Q: A tryptophan stands out on a helix near the end of the target, an Rrf2 family transcriptional regulator from a Phycisphaerales bacterium.

The target sequence is: MKLSKRCEYGLKAAVSLAAHFGRGYLQSREIAESEGLPAKFLESILLALRSAGLLESKVGAGGGYRLSRTPDAIMVADIISALEGGDPDIALSKEHAQTPAYWAMRMLEERIESALDEAFGSLSIRDLLGLAEWRSRSSLQSASAG

The starting minibinder, 90 residues long, is: SPPSSALARLLLDNDSEAFMRYIEEAMRRDGPEEIEEVARRLRRAVREFREGERSSDPEVRERARRARERAEFFAGVFEETARELRRARR

Computed backbone of the complex, before any changes:
């Protein structure tokens, strides 16, 4: 299974914010420029993460976004859930009939969510930052910087 | 001898910076053999954490579960990295 572009960009933004943690706020433009991300797509992502309580924002001079808590306390699964967990406005309503197929798909979705939580529920943004930094210093990465 | 208990302790303490420092030291040469050895240590720690997941103490169970999940993730990453290095040699 591959991450959506939305999740990929959200995780890259979270890692950038983790690297900056404790040093104030980053503006969305700064994150977009440093990570090479589409600016308007990033705004949507940062707002979704803020709505999920994973980021804080501040207006004015020195403002922008920052992680709401230490990178050790923000899980990769929290980011994925915030960005792939469905728009609350699109949440399933009573419109769907409870057919056997619908029930089966709900059970499958519950199993998938449980499996993702087991795999990534304890992997933090700090872990991801550490892995990225390790990769950047390894011989596998050094030649590709061009 | 590099202790599996040191690696297991770092995972249980959830000290990601110390854990990554340990990994960097153990993989100083970046060879697939060294990476595979670290992955094996992580897989051994997974087995130890599964025993902790059977503890009667709920706090011990939860700490072991979190450590196991992290160990499994990094073991998989390092196993794939070693495969990449071996393909790049040939």
């Amino acid at each position: 299974m591959k991450l959506s572009k939305r999740c990929e960009y959200g995780l890259k933004a979270a890692v950038s914010l983790a690297a900056h943690f404790g040093r104030g706020y980053l503006q969305s433009r700064e994150i977009a420029e440093s990570e090479g991300l589409p600016a308007k797509f990033l705004e949507s992502i940062l707002l979704a993460l803020r709505s999920a309580g994973l980021l804080e924002s501040k207006v004015g001079a020195g403002g922008g976004y920052r992680l709401s808590r230490t990178p050790d306390a923000i899980m990769v699964a929290d980011i994925i859930s915030a960005l792939e967990g469905g728009d609350p406005d699109i949440a399933l309503s009573k419109e769907h009939a409870q057919t056997p197929a619908y029930w089966a798909m709900r059970m499958l979705e519950e199993r998938i969510e449980s499996a993702l939580d087991e795999a990534f529920g304890s992997l933090s943004i700090r872990d991801l930052l550490g892995l990225a930094e390790w990769r950047s210093r390894s011989s596998l990465q050094s030649a590709s910087a061009g | 001898s590099p202790p599996s208990s040191a690696l297991a302790r770092l995972l249980l303490d959830n000290d990601s910076e110390a854990f990554m420092r340990y990994i960097e030291e153990a993989m100083r040469r970046d060879g697939p053999e060294e990476i595979e050895e670290v992955a094996r240590r992580l897989r051994r720690a997974v087995r130890e954490f599964r025993e902790g997941e059977r503890s009667s103490d709920p706090e011990v169970r939860e700490r072991a579960r979190r450590a196991r999940e992290r160990a499994e993730f990094f073991a998989g990453v390092f196993e794939e990295t070693a495969r990449e290095l071996r393909r790049a040699r040939r």

How do they meet?

A: The structures and effects described here all come from prediction, so they are computed rather than measured. That tryptophan, target W134, touches binder M20 and M27 on helix 2 and F78 on helix 4. Binder F73, F74 and V77 cover target L131, with salt bridges nearby. Throughout, residues numbered above 100 are the target's, and the rest are the binder's.

Q: Rate R66->Y + R70->M as positive, negative or null for affinity.

A: Strongly negative, by prediction. On helix 4, both arginines rest against target S122, and R70 forms a salt bridge with D127. The variant has no reliable placement on the target. Losing the charge opposite D127 is a plausible cause, though either edit could be responsible.

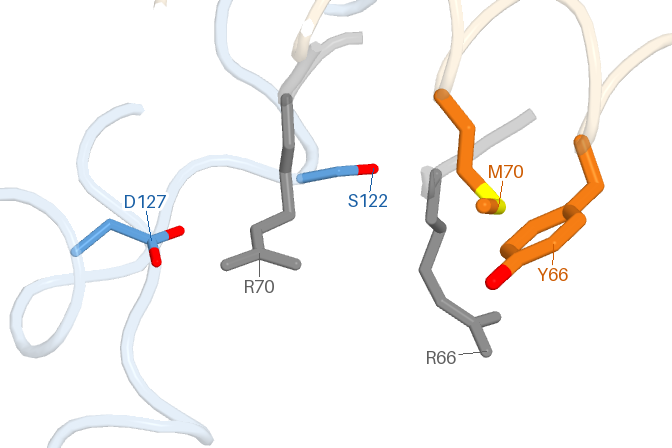
R66->Y + R70->M is laid onto the earlier pose beside target S122 and D127, with old side chains gray, new ones orange and target residues blue. These views use one predicted model apiece and draw its polar contacts as dashes; some don't hold up in repeat predictions, and the text doesn't count them.

Q: Will the target be bound less tightly after F73->V + V77->W?

A: Yes, far less tightly in the model. Binder F73 lies against target F120, L123 and L131, and V77 also meets L131. With one shrunk and the other enlarged, no dependable pose emerges. Both stay hydrophobic, which suggests that shape matters on this patch.

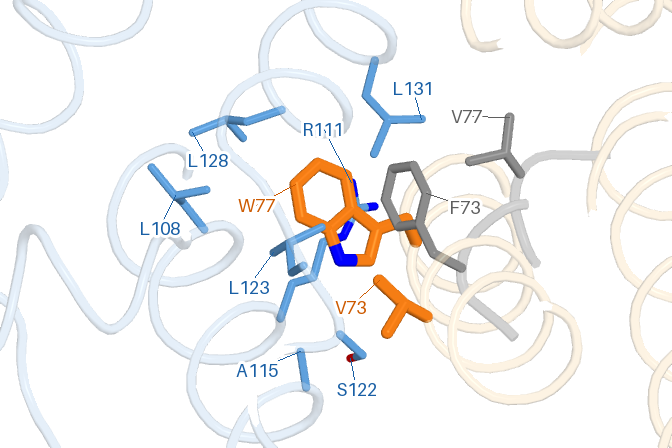
F73->V + V77->W is shown with target residues including L123, L128 and L131.

Q: Is the E69->Q variant a poorer binder than the working design, still the starting sequence?

A: No, it is predicted to be better, and it becomes the working design. On helix 4, E69 touches target E118 and hydrogen-bonds to S122. Q69 keeps these contacts and adds hydrogen bonds to the backbone of D117, E118 and S122. Binder R68 gains a salt bridge with E118, while R70 leaves S122. The amide probably helps by donating hydrogen bonds and removing a negative charge beside an acidic patch.

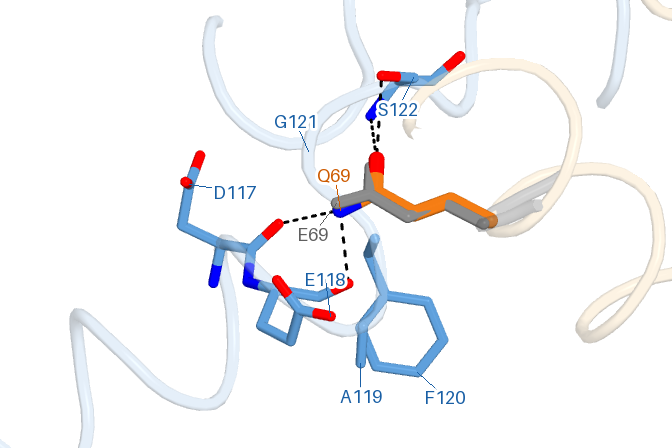
E69->Q is shown with the target stretch from D117 to S122.

Q: Would M20->K + F73->V count as affinity maturation?

A: No, it sharply erodes predicted affinity. Binder M20 sits against target G130 and W134, and F73 covers the patch around L123. The variant cannot be placed with confidence. A charge on a nonpolar contact and the loss of an aromatic ring could each do harm.

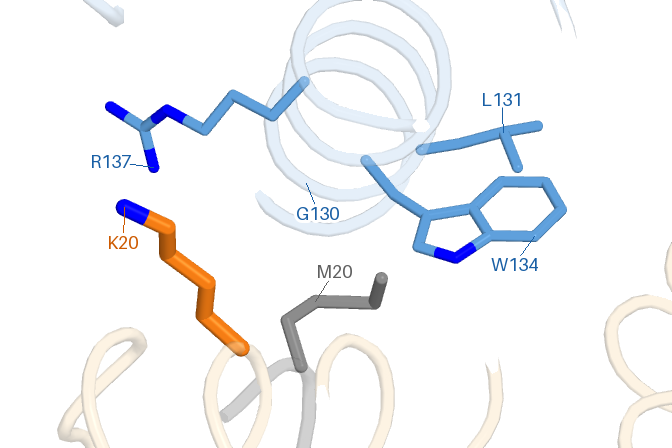
M20->K is overlaid on the earlier pose near target G130, L131, W134 and R137.

Q: Is F73->Y favourable for binding?

A: No, it is computed to be highly unfavourable. The edit only adds a hydroxyl to the ring that meets target F120, L123 and L131, yet the pose becomes uncertain. This hydrophobic spot probably lacks the room or the hydrogen-bond partner that a hydroxyl needs.

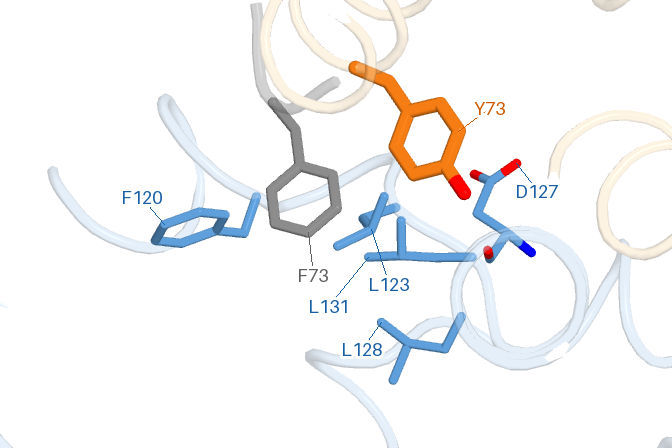
F73->Y is overlaid on the earlier pose among target F120, L123, D127, L128 and L131.

Q: How does D30->H + R68->Y rate for affinity?

A: Very negative, the model suggests. Binder D30, on helix 2, hydrogen-bonds to target S139, and R68, on helix 4, pairs with E118. Neither replacement holds a lasting contact. The pose shifts, bringing binder E24 against W134 but taking S16 and E17 off R126, and F74 off L131. One or both of the original polar contacts may keep the binder aligned.

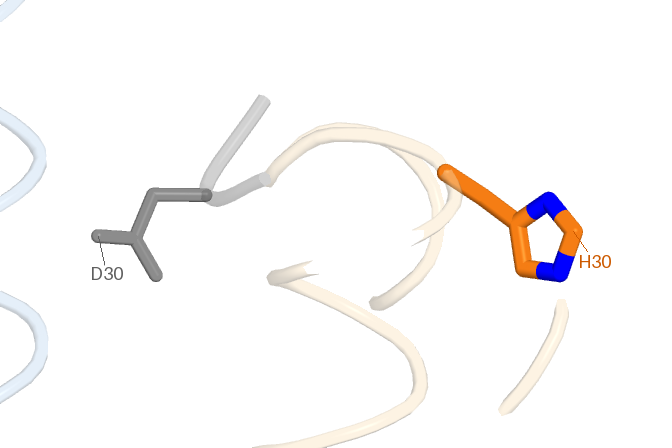
D30->H is shown with the old binder laid onto the new pose and no target residue close enough to draw.

Q: Will the target be held less tightly after M20->F + R70->K?

A: No, tighter binding is predicted, and both edits join the working design. F20 keeps the methionine's contacts with target G130 and W134 and also reaches L131. K70 preserves the salt bridge with D127. The ring's broader packing is the more visible explanation, but the two contributions cannot be separated.

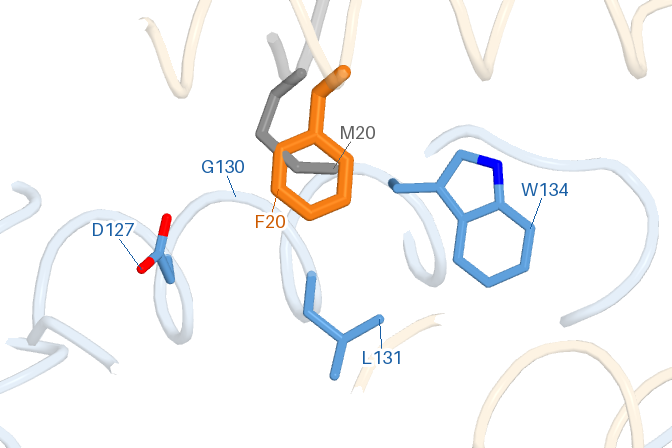
M20->F is shown with target D127, G130, L131 and W134.

Q: Is the A6->P + M27->L variant a poorer binder than the working design?

A: No, it is modelled as about equivalent, and it is not carried forward. Position 6, on helix 1, has no stable target contact with either side chain. L27 leans on target W134 as M27 does, consistent with a conservative swap, while binder F74 loses touch with L131.

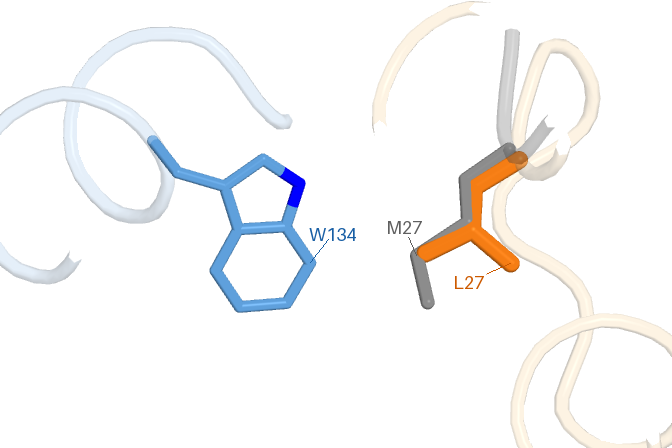
M27->L is shown beside target W134.

Q: Would S56->D be considered an affinity-maturing edit?

A: No, predicted affinity stays roughly flat, and S56 remains. Neither serine nor aspartate engages the target from this binder loop, so the new charge presumably has little to act on.

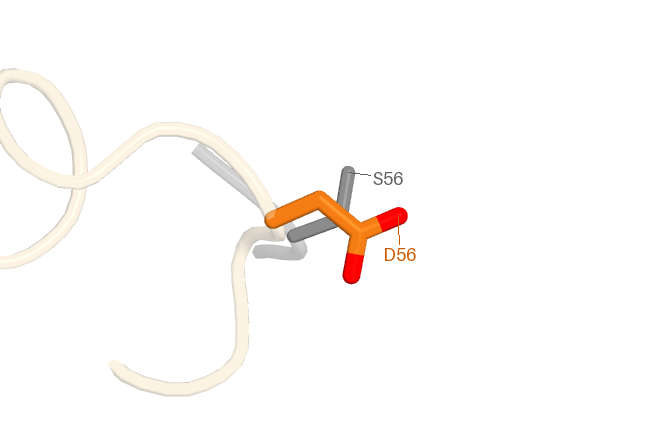
S56->D is shown with no target residue near enough to draw.

Q: Is D30->V + R63->E a favourable change?

A: No, the prediction is very unfavourable. Binder D30 hydrogen-bonds to target S139, while R63, on helix 4, has no regular partner on the target. The variant finds no convincing pose. Valine's side chain cannot make that hydrogen bond, and the histidine variant also loses it, but a second edit clouds both cases.

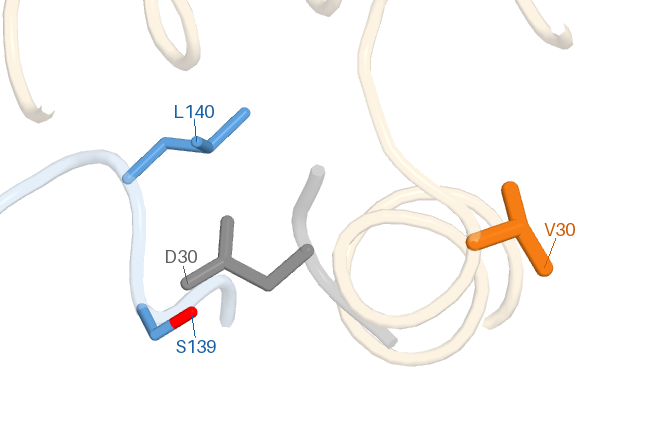
D30->V is overlaid on the earlier pose beside target S139 and L140.

Q: Rate Q69->R + V77->L for affinity.

A: Strongly negative, as computed. R69 forms salt bridges with target D117 and E118 but gives up the glutamine's hydrogen bonds. L77 still touches L131, while binder F73 loses that contact and E84 loses its bridge to R135. Binder E72 comes close to the like-charged E118, and D30 gains a hydrogen bond to the S139 backbone. Either larger side chain may disturb the fit by more than the new bonds repay.

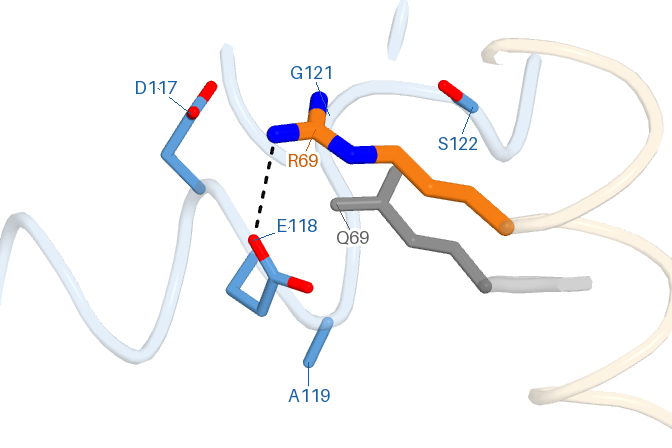
Q69->R is shown with target D117, E118, A119, G121 and S122.

Q: Will binding be looser after I35->W + K70->P?

A: Yes, it is expected to be much looser. Binder I35, on helix 3, touches target L140, and K70 pairs with D127. No trustworthy pose remains. Proline removes that charge pairing and probably distorts helix 4, while tryptophan may crowd its neighbours.

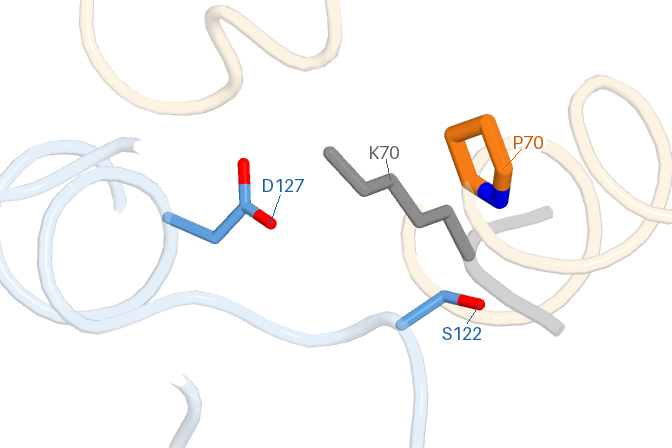
K70->P is overlaid on the earlier pose near target S122 and D127.

Q: Is the F20->W + R65->E variant a poorer binder?

A: No, it is predicted to be roughly equivalent, so the working design stands. W20 keeps the phenylalanine's contacts, reaches target R126 and hydrogen-bonds to D127. Binder S16 and E17 gain contacts with S124 and R126, respectively. On helix 4, however, E65 forfeits the arginine's salt bridge with target D117, R66 leaves S122, R68 leaves E118, and Q69 loses its bond to the D117 backbone. Gains on one helix may offset losses on the other.

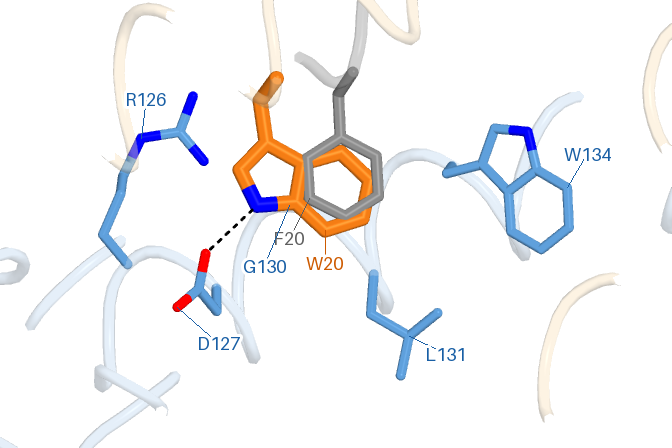
F20->W is shown with target R126, D127, G130, L131 and W134.

Q: Would F74->E + L85->F mature affinity?

A: No, modelled affinity falls steeply. On helix 4, F74 lies against target L123, D127 and L131, and L85 meets L140. The variant's placement is unresolved. Glutamate probably suits neither the leucines nor the negative D127, though the bulkier F85 may contribute.

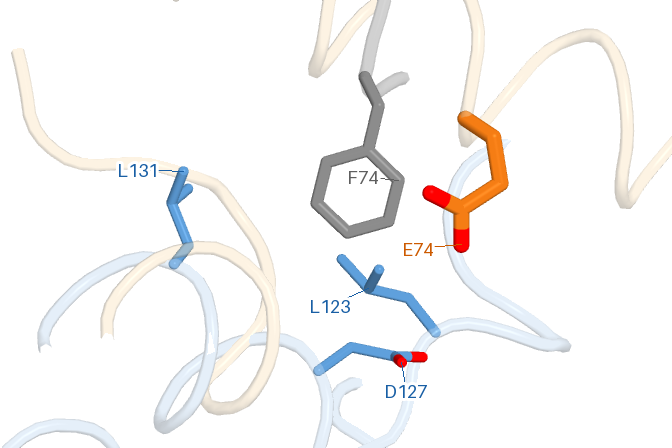
F74->E is overlaid on the earlier pose beside target L123, D127 and L131.

Q: Does E24->I favour binding?

A: No, it is predicted to be very unfavourable. E24, on helix 2, forms a salt bridge with target R137, and with isoleucine there the model settles on no clear pose. Since this is the only edit, the charge pair looks like an important anchor.

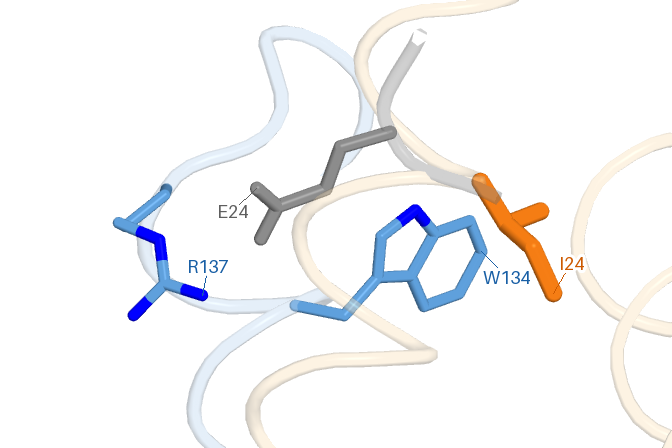
E24->I is overlaid on the earlier pose near target W134 and R137.

Q: Is Y22->E + M27->L positive, negative or null for affinity?

A: Positive, by prediction, and both helix 2 edits enter the working design. Position 22 makes no persistent target contact before or after, and L27 keeps the contact with target W134. Binder E24 now also rests on W134, while F74 loses L131. M27->L is about neutral alongside A6->P, which hints at a role for E22, but the contacts do not clearly explain the gain.

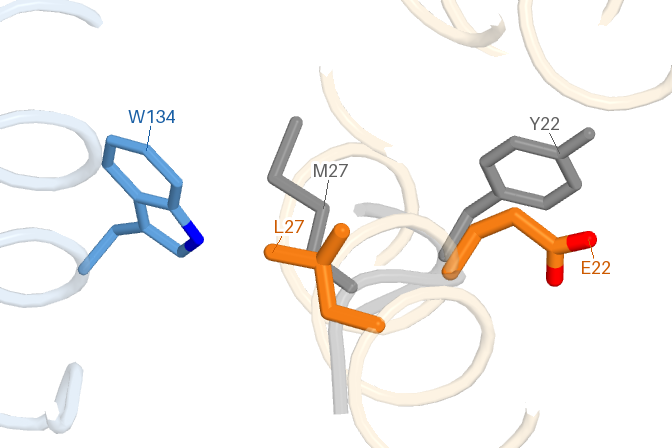
Y22->E + M27->L is shown with target W134.

Q: Will the target be bound less tightly after F20->E?

A: Yes, far less tightly, according to the model. Binder F20 covers target G130, L131 and W134, and the glutamate variant has no credible pose. This surface seems to need a large, mostly nonpolar partner: variants with methionine, phenylalanine or tryptophan can dock, while those with lysine or glutamate fare badly.

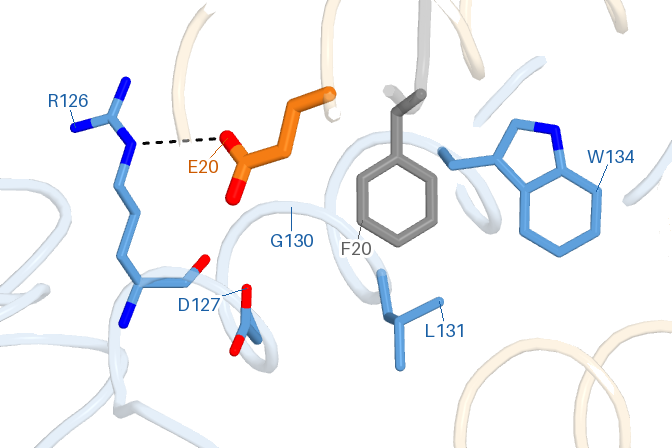
F20->E is overlaid on the earlier pose among target R126, D127, G130, L131 and W134.

Q: Which design is best overall?

A: The one carrying M20->F + Y22->E + M27->L + E69->Q + R70->K. It is predicted to bind far better than the start, with a confidently modelled interface.

Its sequence is: SPPSSALARLLLDNDSEAFFREIEEALRRDGPEEIEEVARRLRRAVREFREGERSSDPEVRERARRARQKAEFFAGVFEETARELRRARR

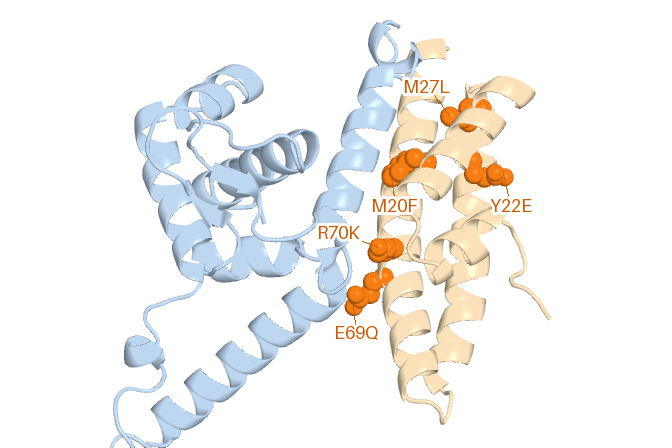
The whole final complex shows the target in pale blue and the binder in pale orange, with side chains that differ from the start as orange spheres.

Q: What does this target want from a binder?

A: The predictions favour a hydrophobic centre over target L123, L131 and W134. That means an aromatic residue at binder position 20 and phenylalanine at 73, supported by L27, I35, F74, V77 and F78.

Around that centre, they favour matched polar partners: glutamine at 69 for the target backbone at D117, E118 and S122, a positive side chain at 70 for D127, and glutamate at 24 for R137. Binder E17, R65, R68 and E84 add salt bridges with target R126, D117, E118 and R135, respectively, though none is tested alone.

The clearest things to avoid are a hydroxyl on the ring at 73, a negative charge at 20 and loss of the acid at 24. Paired edits also argue, less directly, against lysine at 20, replacing D30, arginine at 69, proline at 70, a small residue at 73, an acid at 74 and extra bulk at 77.